# Interface edits in a minibinder against molybdopterin synthase catalytic subunit

The target was the molybdopterin synthase catalytic subunit from Planctomycetota.

Target sequence: MTKVGPGRISLESAVRRVGDNGSGGIAVFLGVVRDNDRGRRVSAIEYHAYPEMARAVLDRIEKDLRKRFPLGGVVLEHRTGRLKIGEASVIVAVSAPHRAEAFEACREGIERIKAELPVWKKEFGPGGVLWKEEQDLRRAKRRTVGASR

Starting binder sequence: MKYTAEEIEELAKTSKKKIIIPLDDVPDILKKKIKDVIDPESSGQVVKLSDKNKRADVFNKKDGGKYIVIPDFKKGKAEIIEVD

Here is the predicted structure of the unmutated complex.
């Protein structure tokens, strides 16, 4: 299940949605707004996206994860709009029969989101407003499929 | 099929179908143009450009052709190029 929009991310709902009786491992990554970035204080972040393209990217990421890993449930969500410190901007939740596949799929999911999802962020702080690229473009190496960082 | 960074940078220099808008306005303004014309089965292409303050987001249209959005994070603006 994939979502891009202004609605709050619910960890409890995501964990419930990925659970199934055949899966003994659930892995979750929750990206939250921090009160600093590279030495700058941050008071809020505003996320911007093209909702339909961003969702299409999440759908492709889910499809690729399911081809590579024996997954039960998959939740990929990214929030848009203005977020306060501590609010979740992104969740990757996956379930799998065993923990190794759950961890590996979860890590690949967030790496792919960081590399491929067309979102931007606007950081607010004492020094004013700063626009930042959300994506961490993958290294220009044809051997690596997943994202870096 | 897919663009290189060099191809996009050349299009940005030479295109006659280009507009420039503030980054704050991009999500809302393109929602009308993108929602109805973009192929929902296509995830498009994200391209890292030589200018590290920029990137290109390439959207595939349902009827062929593309929109290329080039945010400039330093300037807080984006170029939008329509390719038929």
């Amino acid at each position: 299940m994939t979502k891009v929009g202004p609605g709050r991310i619910s960890l409890e709902s995501a964990v419930r949605r990925v659970g199934d009786n055949g899966s003994g491992g659930i892995a979750v990554f929750l990206g939250v707004v921090r009160d600093n970035d590279r030495g700058r204080r941050v008071s809020a972040i505003e996320y911007h996206a093209y909702p339909e393209m961003a969702r299409a990217v999440l759908d492709r990421i889910e499809k690729d994860l399911r081809k590579r890993f024996p997954l039960g449930g998959v939740v990929l969500e990214h929030r848009t709009g203005r977020l306060k410190i501590g609010e979740a901007s992104v969740i990757v939740a996956v379930s799998a029969p065993h923990r190794a596949e759950a961890f590996e799929a979860c890590r690949e999911g967030i790496e792919r989101i960081k590399a491929e999802l067309p979102v931007w962020k606007k950081e607010f702080g004492p020094g004013g407003v700063l626009w930042k690229e959300e994506q961490d473009l993958r290294r220009a190496k044809r051997r690596t499929v997943g994202a870096s960082r | 099929m897919k663009y290189t960074a060099e191809e996009i940078e050349e299009l940005a220099k030479t295109s006659k179908k280009k507009i420039i808008i503030p980054l704050d306005d991009v999500p809302d303004i393109l929602k009308k143009k993108i929602k109805d014309v973009i192929d929902p089965e296509s995830s498009g292409q994200v391209v890292k450009l030589s200018d590290k303050n920029k990137r290109a987001d390439v959207f595939n249209k349902k009827d062929g052709g593309k929109y290329i959005v080039i945010p400039d994070f330093k300037k807080g603006k984006a170029e939008i190029i329509e390719v038929d």

All structures, and all gains, losses and ties in binding, were computational estimates rather than measurements.

## The target's tryptophans and C-terminal segment

Mutant 1 combined p.Leu23Tyr, p.Ser42Met and p.Phe73Arg, and ranked lower than the starting binder, the first incumbent. Binder Leu23 and Phe73 had both rested against target Trp120 and Trp131, with Phe73 also reaching Lys132 and Glu133, while binder Ser42 had only grazed target Ala56. The mutant could not be placed reliably on the target. Bringing polar or charged groups to the tryptophans may have been costly, but no edit was isolated.

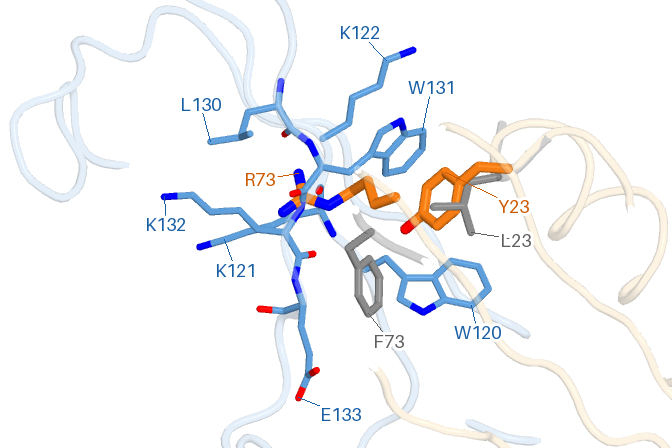
Edits p.Phe73Arg and p.Leu23Tyr near target Trp120 and Trp131, overlaid on the earlier pose, with old side chains gray, new ones orange and target residues blue. Only one of the repeated predictions is pictured each time, with dashes for its possible hydrogen bonds; the text counts only contacts that most of the models share.

In mutant 2, p.Asp24Pro and p.Lys48Ser made predicted binding weaker. Asp24, in the binder's second helix, had formed a salt bridge with target Lys122 and touched Trp131, despite lying near the like-charged Glu46. Binder Lys48 had leaned on target Leu137. No dependable binding mode emerged. Proline cannot form the salt bridge and serine has little reach, so either edit could have contributed.

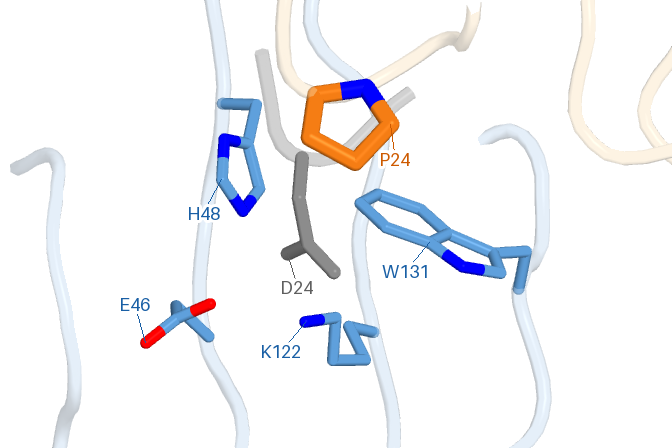
Edit p.Asp24Pro beside target Glu46, His48, Lys122 and Trp131.

Mutant 3 carried p.Lys48Met alone, and predicted affinity fell. Methionine might have been expected to preserve the contact between the binder's second strand and target Leu137, yet the docking became uncertain. Lysine's charged tip may have mattered, although the contacts did not show why.

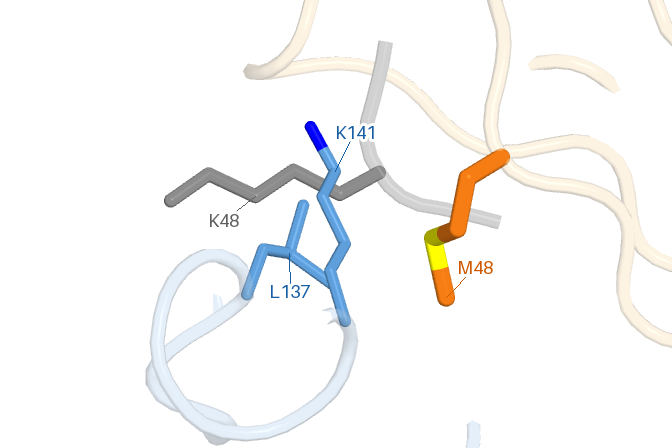
Edit p.Lys48Met near target Leu137 and Lys141.

With p.Arg55Tyr, mutant 4 ranked below the incumbent. Arg55, on the binder's third strand, had lain against target Pro118, Glu133 and Gln135 and hydrogen-bonded to the backbone of Val119. The tyrosine version found no well-defined position. A rigid, neutral ring was probably a poor substitute for a flexible, positive hydrogen-bond donor next to a glutamate.

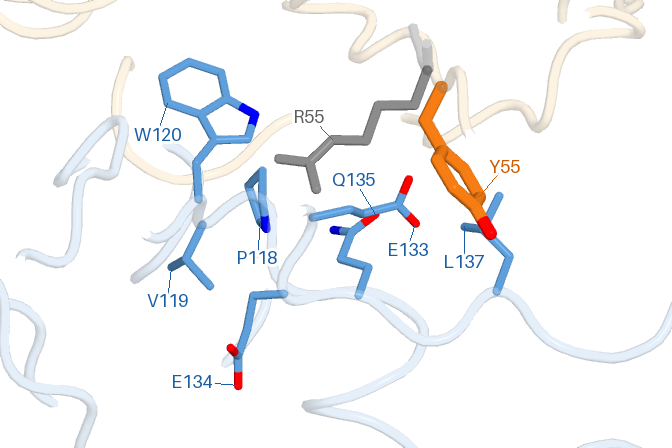
Edit p.Arg55Tyr near target Pro118, Val119, Glu133 and Gln135, overlaid on the earlier pose.

## The Met53 helix and the Trp120 surface

Mutant 5 paired p.Pro27Ala with p.Pro40Leu, and predicted binding was stronger. Pro27, in the binder's second helix, had contacted target His48, whereas alanine only brushed Ala49, Tyr50 and Trp120. In a binder loop, Pro40 had scarcely reached target Ala56, but leucine settled against Glu52 and Met53. The backbone at binder Glu41 and Ser43 also gained hydrogen bonds to target Arg60. Better nonpolar coverage and a repositioned loop were plausible causes, though the edits were not separated. Both were carried forward in the new incumbent.

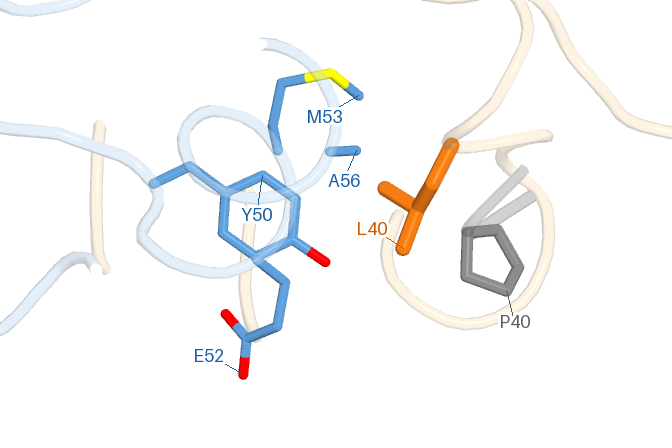
Edit p.Pro40Leu beside target Tyr50, Glu52, Met53 and Ala56.

Predicted affinity fell sharply in mutant 6, which carried p.Leu40Trp, p.Val47Phe and p.Arg55Phe. Binder Leu40 had covered target Glu52 and Met53, binder Arg55 had bonded to the target's Val119 backbone, and binder Val47 had made no lasting contact. With three new aromatic side chains, the complex was no longer predicted with confidence. Losing arginine was consistent with mutant 4, and the added bulk may have compounded the effect.

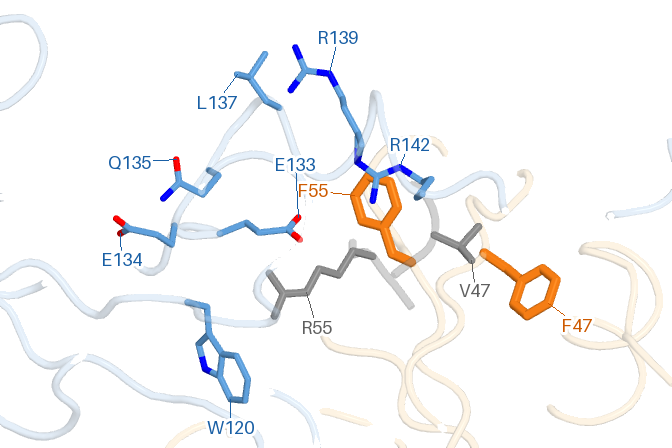
Edits p.Arg55Phe and p.Val47Phe near target Trp120, Glu133, Gln135 and Leu137.

Mutant 7, with p.Lys48Arg, p.Asp57Glu and p.Phe73Asp, ranked far lower than the incumbent. Binder Lys48 had contacted target Leu137 and Arg139, and binder Asp57 had skimmed Pro118 and Trp120. This mutant also lacked a reliable placement. The least conservative edit, p.Phe73Asp, put a carboxylate where a ring had met the target's tryptophans and Glu133. That made it the leading suspect, without clearing the other two.

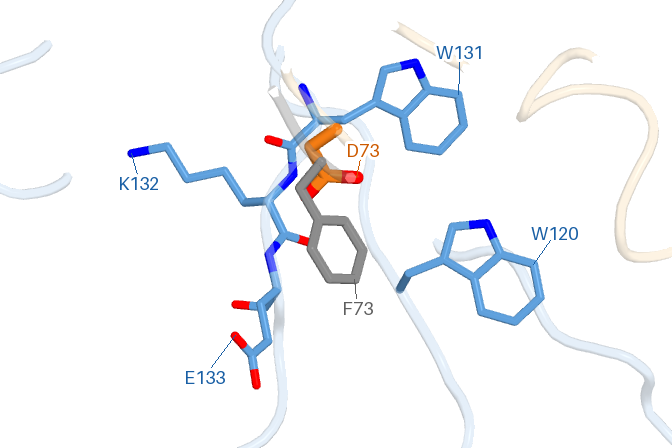
Edit p.Phe73Asp near target Trp120, Trp131, Lys132 and Glu133, overlaid on the earlier pose.

The edits p.Leu23Ile, p.Arg55Gln and p.Phe73Tyr left mutant 8 with much weaker predicted binding. They altered both binder residues that spanned target Trp120 and Trp131, along with the one bonded to Val119, and no trustworthy arrangement resulted. Isoleucine branches closer to the backbone, tyrosine adds a hydroxyl, and glutamine lacks arginine's reach and charge. Any of these modest differences could have mattered.

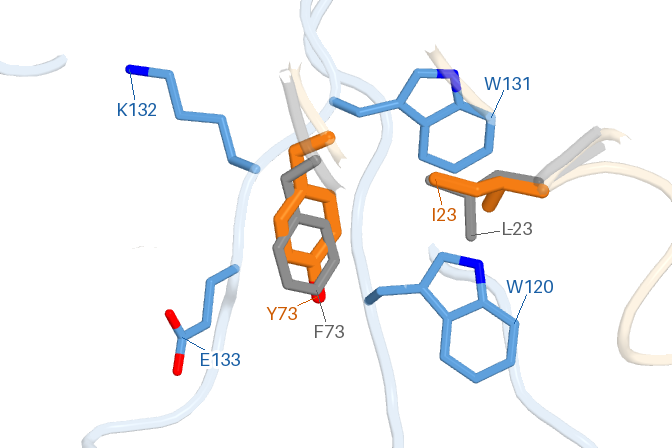
Edits p.Phe73Tyr and p.Leu23Ile near target Trp120 and Trp131, overlaid on the earlier pose.

Mutant 9 carried only p.Pro71Met, and predicted affinity rose markedly. In the incumbent, Pro71 on the binder's fourth strand no longer kept steady contact with the target, whereas methionine reached target Trp120. Binder Ala27 also closed on Trp120 and Arg55 met target Glu133, while binder Leu23 gave up its Trp120 contact. A flexible, sulfur-containing side chain fits well against an indole, and removing proline may also have eased the strand. This edit was carried forward.

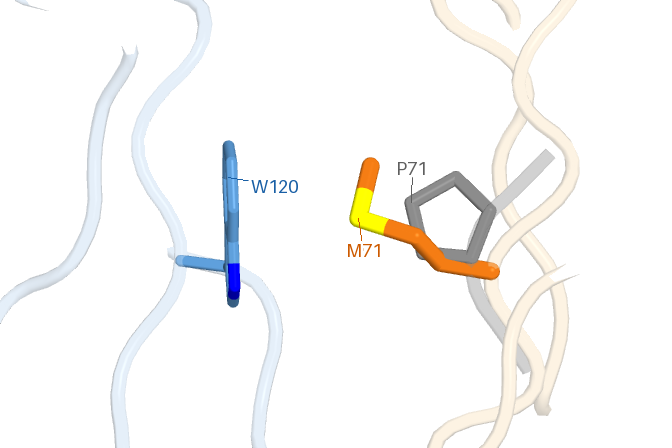
Edit p.Pro71Met beside target Trp120.

In mutant 10, p.Ala27Phe and p.Phe59Gly made predicted binding far weaker. Binder position 27 exchanged its contact with target Trp120 for Tyr50 and Pro51, and glycine at binder position 59 hardly reached target Met53, which phenylalanine had covered. Binder Val26 and Asp57 picked up target Tyr50, but binder Lys31 lost it, and Leu40 lost both Met53 and its backbone bond to Arg60. Adding a ring at one site and removing one at another appeared to shift the fit along the target's helix.

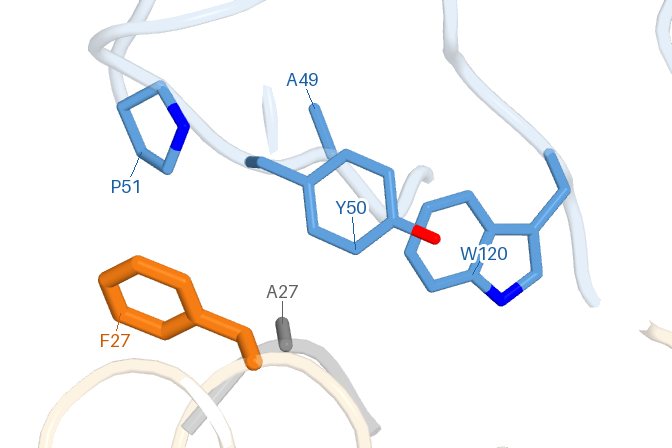
Edit p.Ala27Phe among target Ala49, Tyr50, Pro51 and Trp120.

Mutant 11, with p.Ala5Ser and p.Leu40Ile, ranked about level with the incumbent and was not kept. Position 5, in the binder's first helix, stayed clear of the target. Binder Ile40 retained leucine's contact with target Met53 and its backbone hydrogen bond to Arg60, suggesting that either aliphatic isomer served.

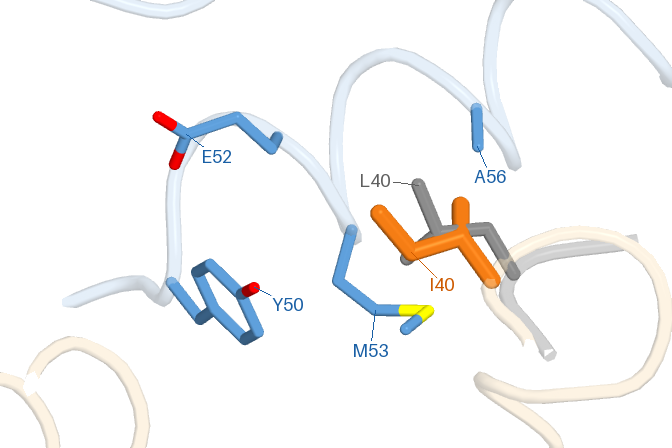
Edit p.Leu40Ile beside target Tyr50, Glu52, Met53 and Ala56.

## The Pro118 backbone and the surrounding loops

Predicted affinity rose in mutant 12, which combined p.Asp57Gln, p.Lys61Leu and p.Lys77Glu. On the binder's third strand, Asp57 had made only glancing contact with target Pro118 and Trp120. Glutamine lay against both and hydrogen-bonded to the Pro118 backbone, whose carbonyl can accept a bond from an amide but not from a charged carboxylate. Binder Ile38 also gained target Tyr50 and Met53, and binder Phe59 gained Tyr50. Binder positions 61 and 77 had no steady target contact before or after, so glutamine was the likeliest cause, though it was not tested alone. All three edits entered the incumbent.

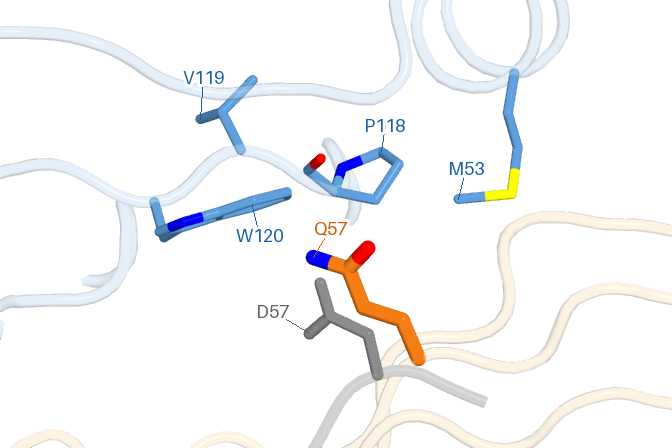
Edit p.Asp57Gln beside target Met53, Pro118, Val119 and Trp120.

Mutant 13 carried p.Asn53Asp, and its rank was essentially unchanged. Neither side chain at this binder loop position engaged the target steadily, which probably explained why the added charge made little difference. The incumbent was retained.

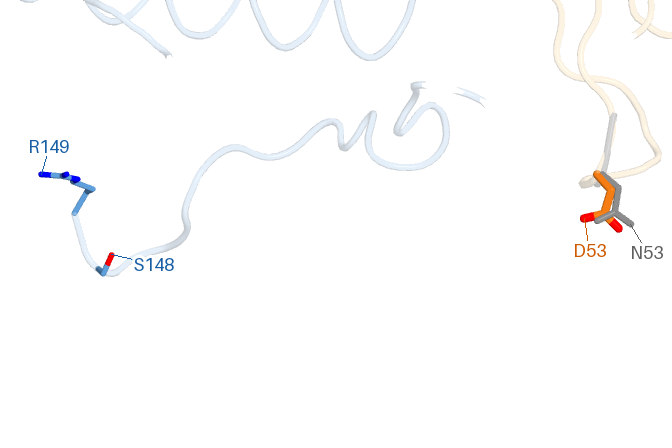
Edit p.Asn53Asp, shown with target Ser148 and Arg149.

With p.Leu23Glu, p.Lys52Arg and p.Asn53Asp, mutant 14 ranked far lower. Binder Glu23 still touched target Trp131, as leucine had, but binder Gln57 lost its hydrogen bond to target Pro118. In the binder loop, Arg52 just reached target Leu137, and Asp53 remained unengaged. Because p.Asn53Asp had been neutral alone, suspicion fell on the other edits, chiefly the negative charge placed against an aromatic face.

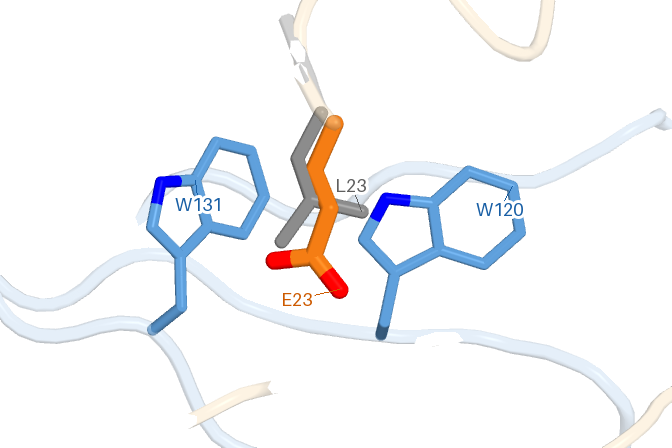
Edit p.Leu23Glu beside target Trp120 and Trp131.

Mutant 15 introduced p.Glu41Tyr, p.Ser43Lys and p.Lys52Trp, and predicted affinity dropped steeply. Binder Glu41 and Ser43 had both bonded to target Arg60 through their backbones, and Ser43 had also touched Met53. Tyr41 made no steady contact, Lys43 brought a positive charge close to Arg60, and Trp52 merely grazed target Leu137. Binder Leu40 lost its Arg60 bond as well, while binder Val46 lost its contact with target Pro118 and Gln57 its bond there. Charge repulsion may have displaced the loop, with effects spreading to the strands.

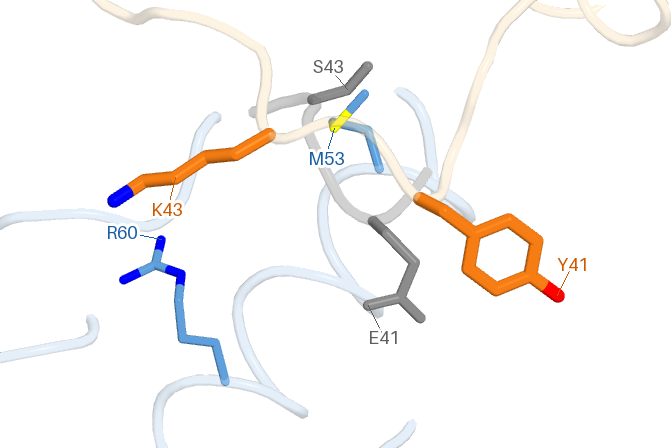
Edits p.Ser43Lys and p.Glu41Tyr near target Met53 and Arg60.

The edits p.Lys52Asn, p.Asn53Asp and p.Phe73Met left predicted binding about the same in mutant 16, and none was carried forward. Binder positions 52 and 53 remained uninvolved. Binder Met73 kept phenylalanine's contacts with target Trp131, Lys132 and Glu133, though not with Trp120. Nonpolar bulk therefore seemed more important than aromaticity here, at least with binder Met71 already covering Trp120.

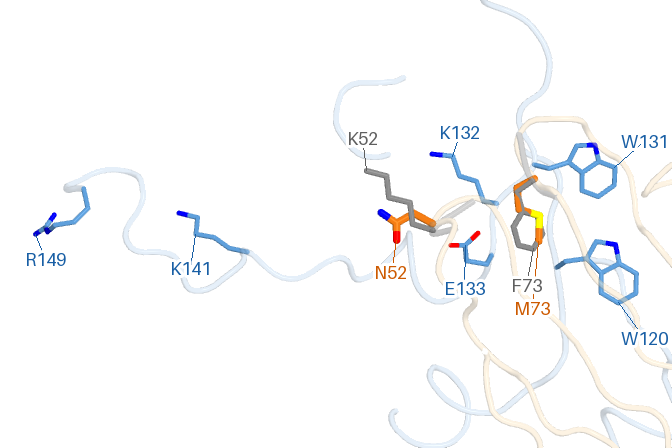
Edits p.Phe73Met and p.Lys52Asn, shown with target Trp120, Trp131, Lys132, Glu133 and Lys141.

Mutant 17 combined p.Lys52Gln, p.Asn53Lys and p.Gln57Thr, and ranked lower than the incumbent. Binder Thr57 contacted target Met53 instead of Pro118 and Trp120, forfeiting the backbone hydrogen bond, and binder Ile38 lost Met53. Binder Gln52 only skimmed target Leu137, and Lys53 had no steady partner. Threonine was probably too short to replace glutamine, although the loop edits could not be excluded.

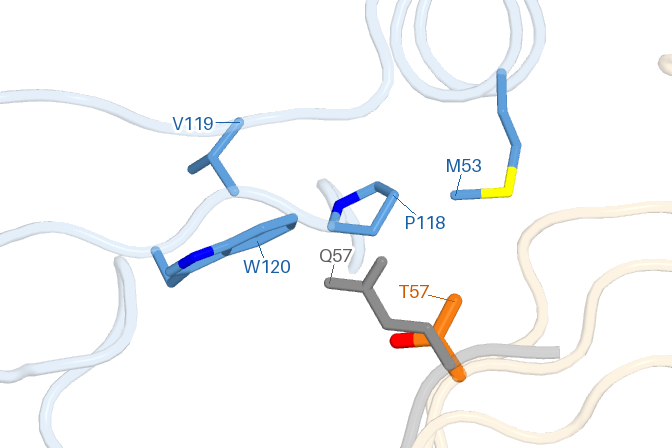
Edit p.Gln57Thr beside target Met53, Pro118, Val119 and Trp120.

## The complete interface

The best design overall was mutant 12, carrying p.Pro27Ala, p.Pro40Leu, p.Asp57Gln, p.Lys61Leu, p.Pro71Met and p.Lys77Glu. It ranked far higher than the starting binder, and its interface was predicted with confidence.

Final binder sequence: MKYTAEEIEELAKTSKKKIIIPLDDVADILKKKIKDVIDLESSGQVVKLSDKNKRAQVFNLKDGGKYIVIMDFKKGEAEIIEVD

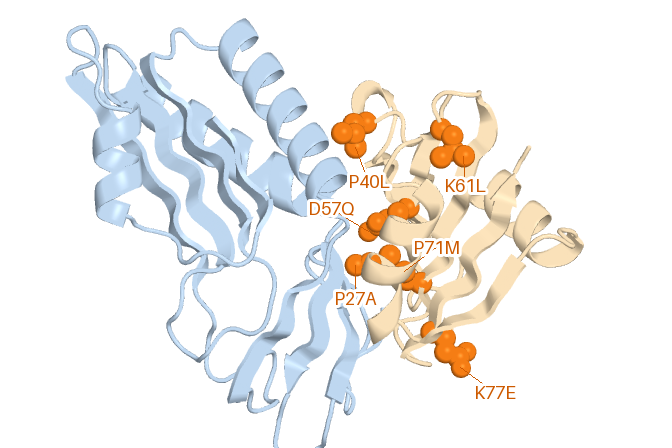
The final complex, with the target pale blue, the binder pale orange and side chains that differ from the start as orange spheres.

The predictions favored nonpolar coverage of two target patches. At the tryptophans, binder Val26, Ala27 and Met71 met Trp120, Leu23 met Trp131, and Phe73 spanned both. Methionine at 71 was the only edit shown to help by itself, and methionine was also tolerated at 73. At target Tyr50 and Met53, coverage came from binder Leu30, Ile34, Ile38, Phe59 and either leucine or isoleucine at 40.

Polar contacts completed the modelled interface. The predictions favored glutamine at binder position 57 for the target's Pro118 backbone and arginine at 55, which ended in a salt bridge with target Glu133. The binder backbone at 40, 41 and 43 bonded to target Arg60, and binder Asp24 paired with target Lys122. Binder positions 5 and 53 tolerated the modest changes tried, and position 52 tolerated asparagine.

The predictions argued against replacing binder Arg55 or Lys48, although Lys48 had no steady contact in the final model. On the less certain evidence of combined edits, they also disfavored charged side chains or tyrosine at binder positions 23 and 73, large rings at 27 and 40, glycine at 59, a short side chain at 57, and a positive charge at 43 facing target Arg60.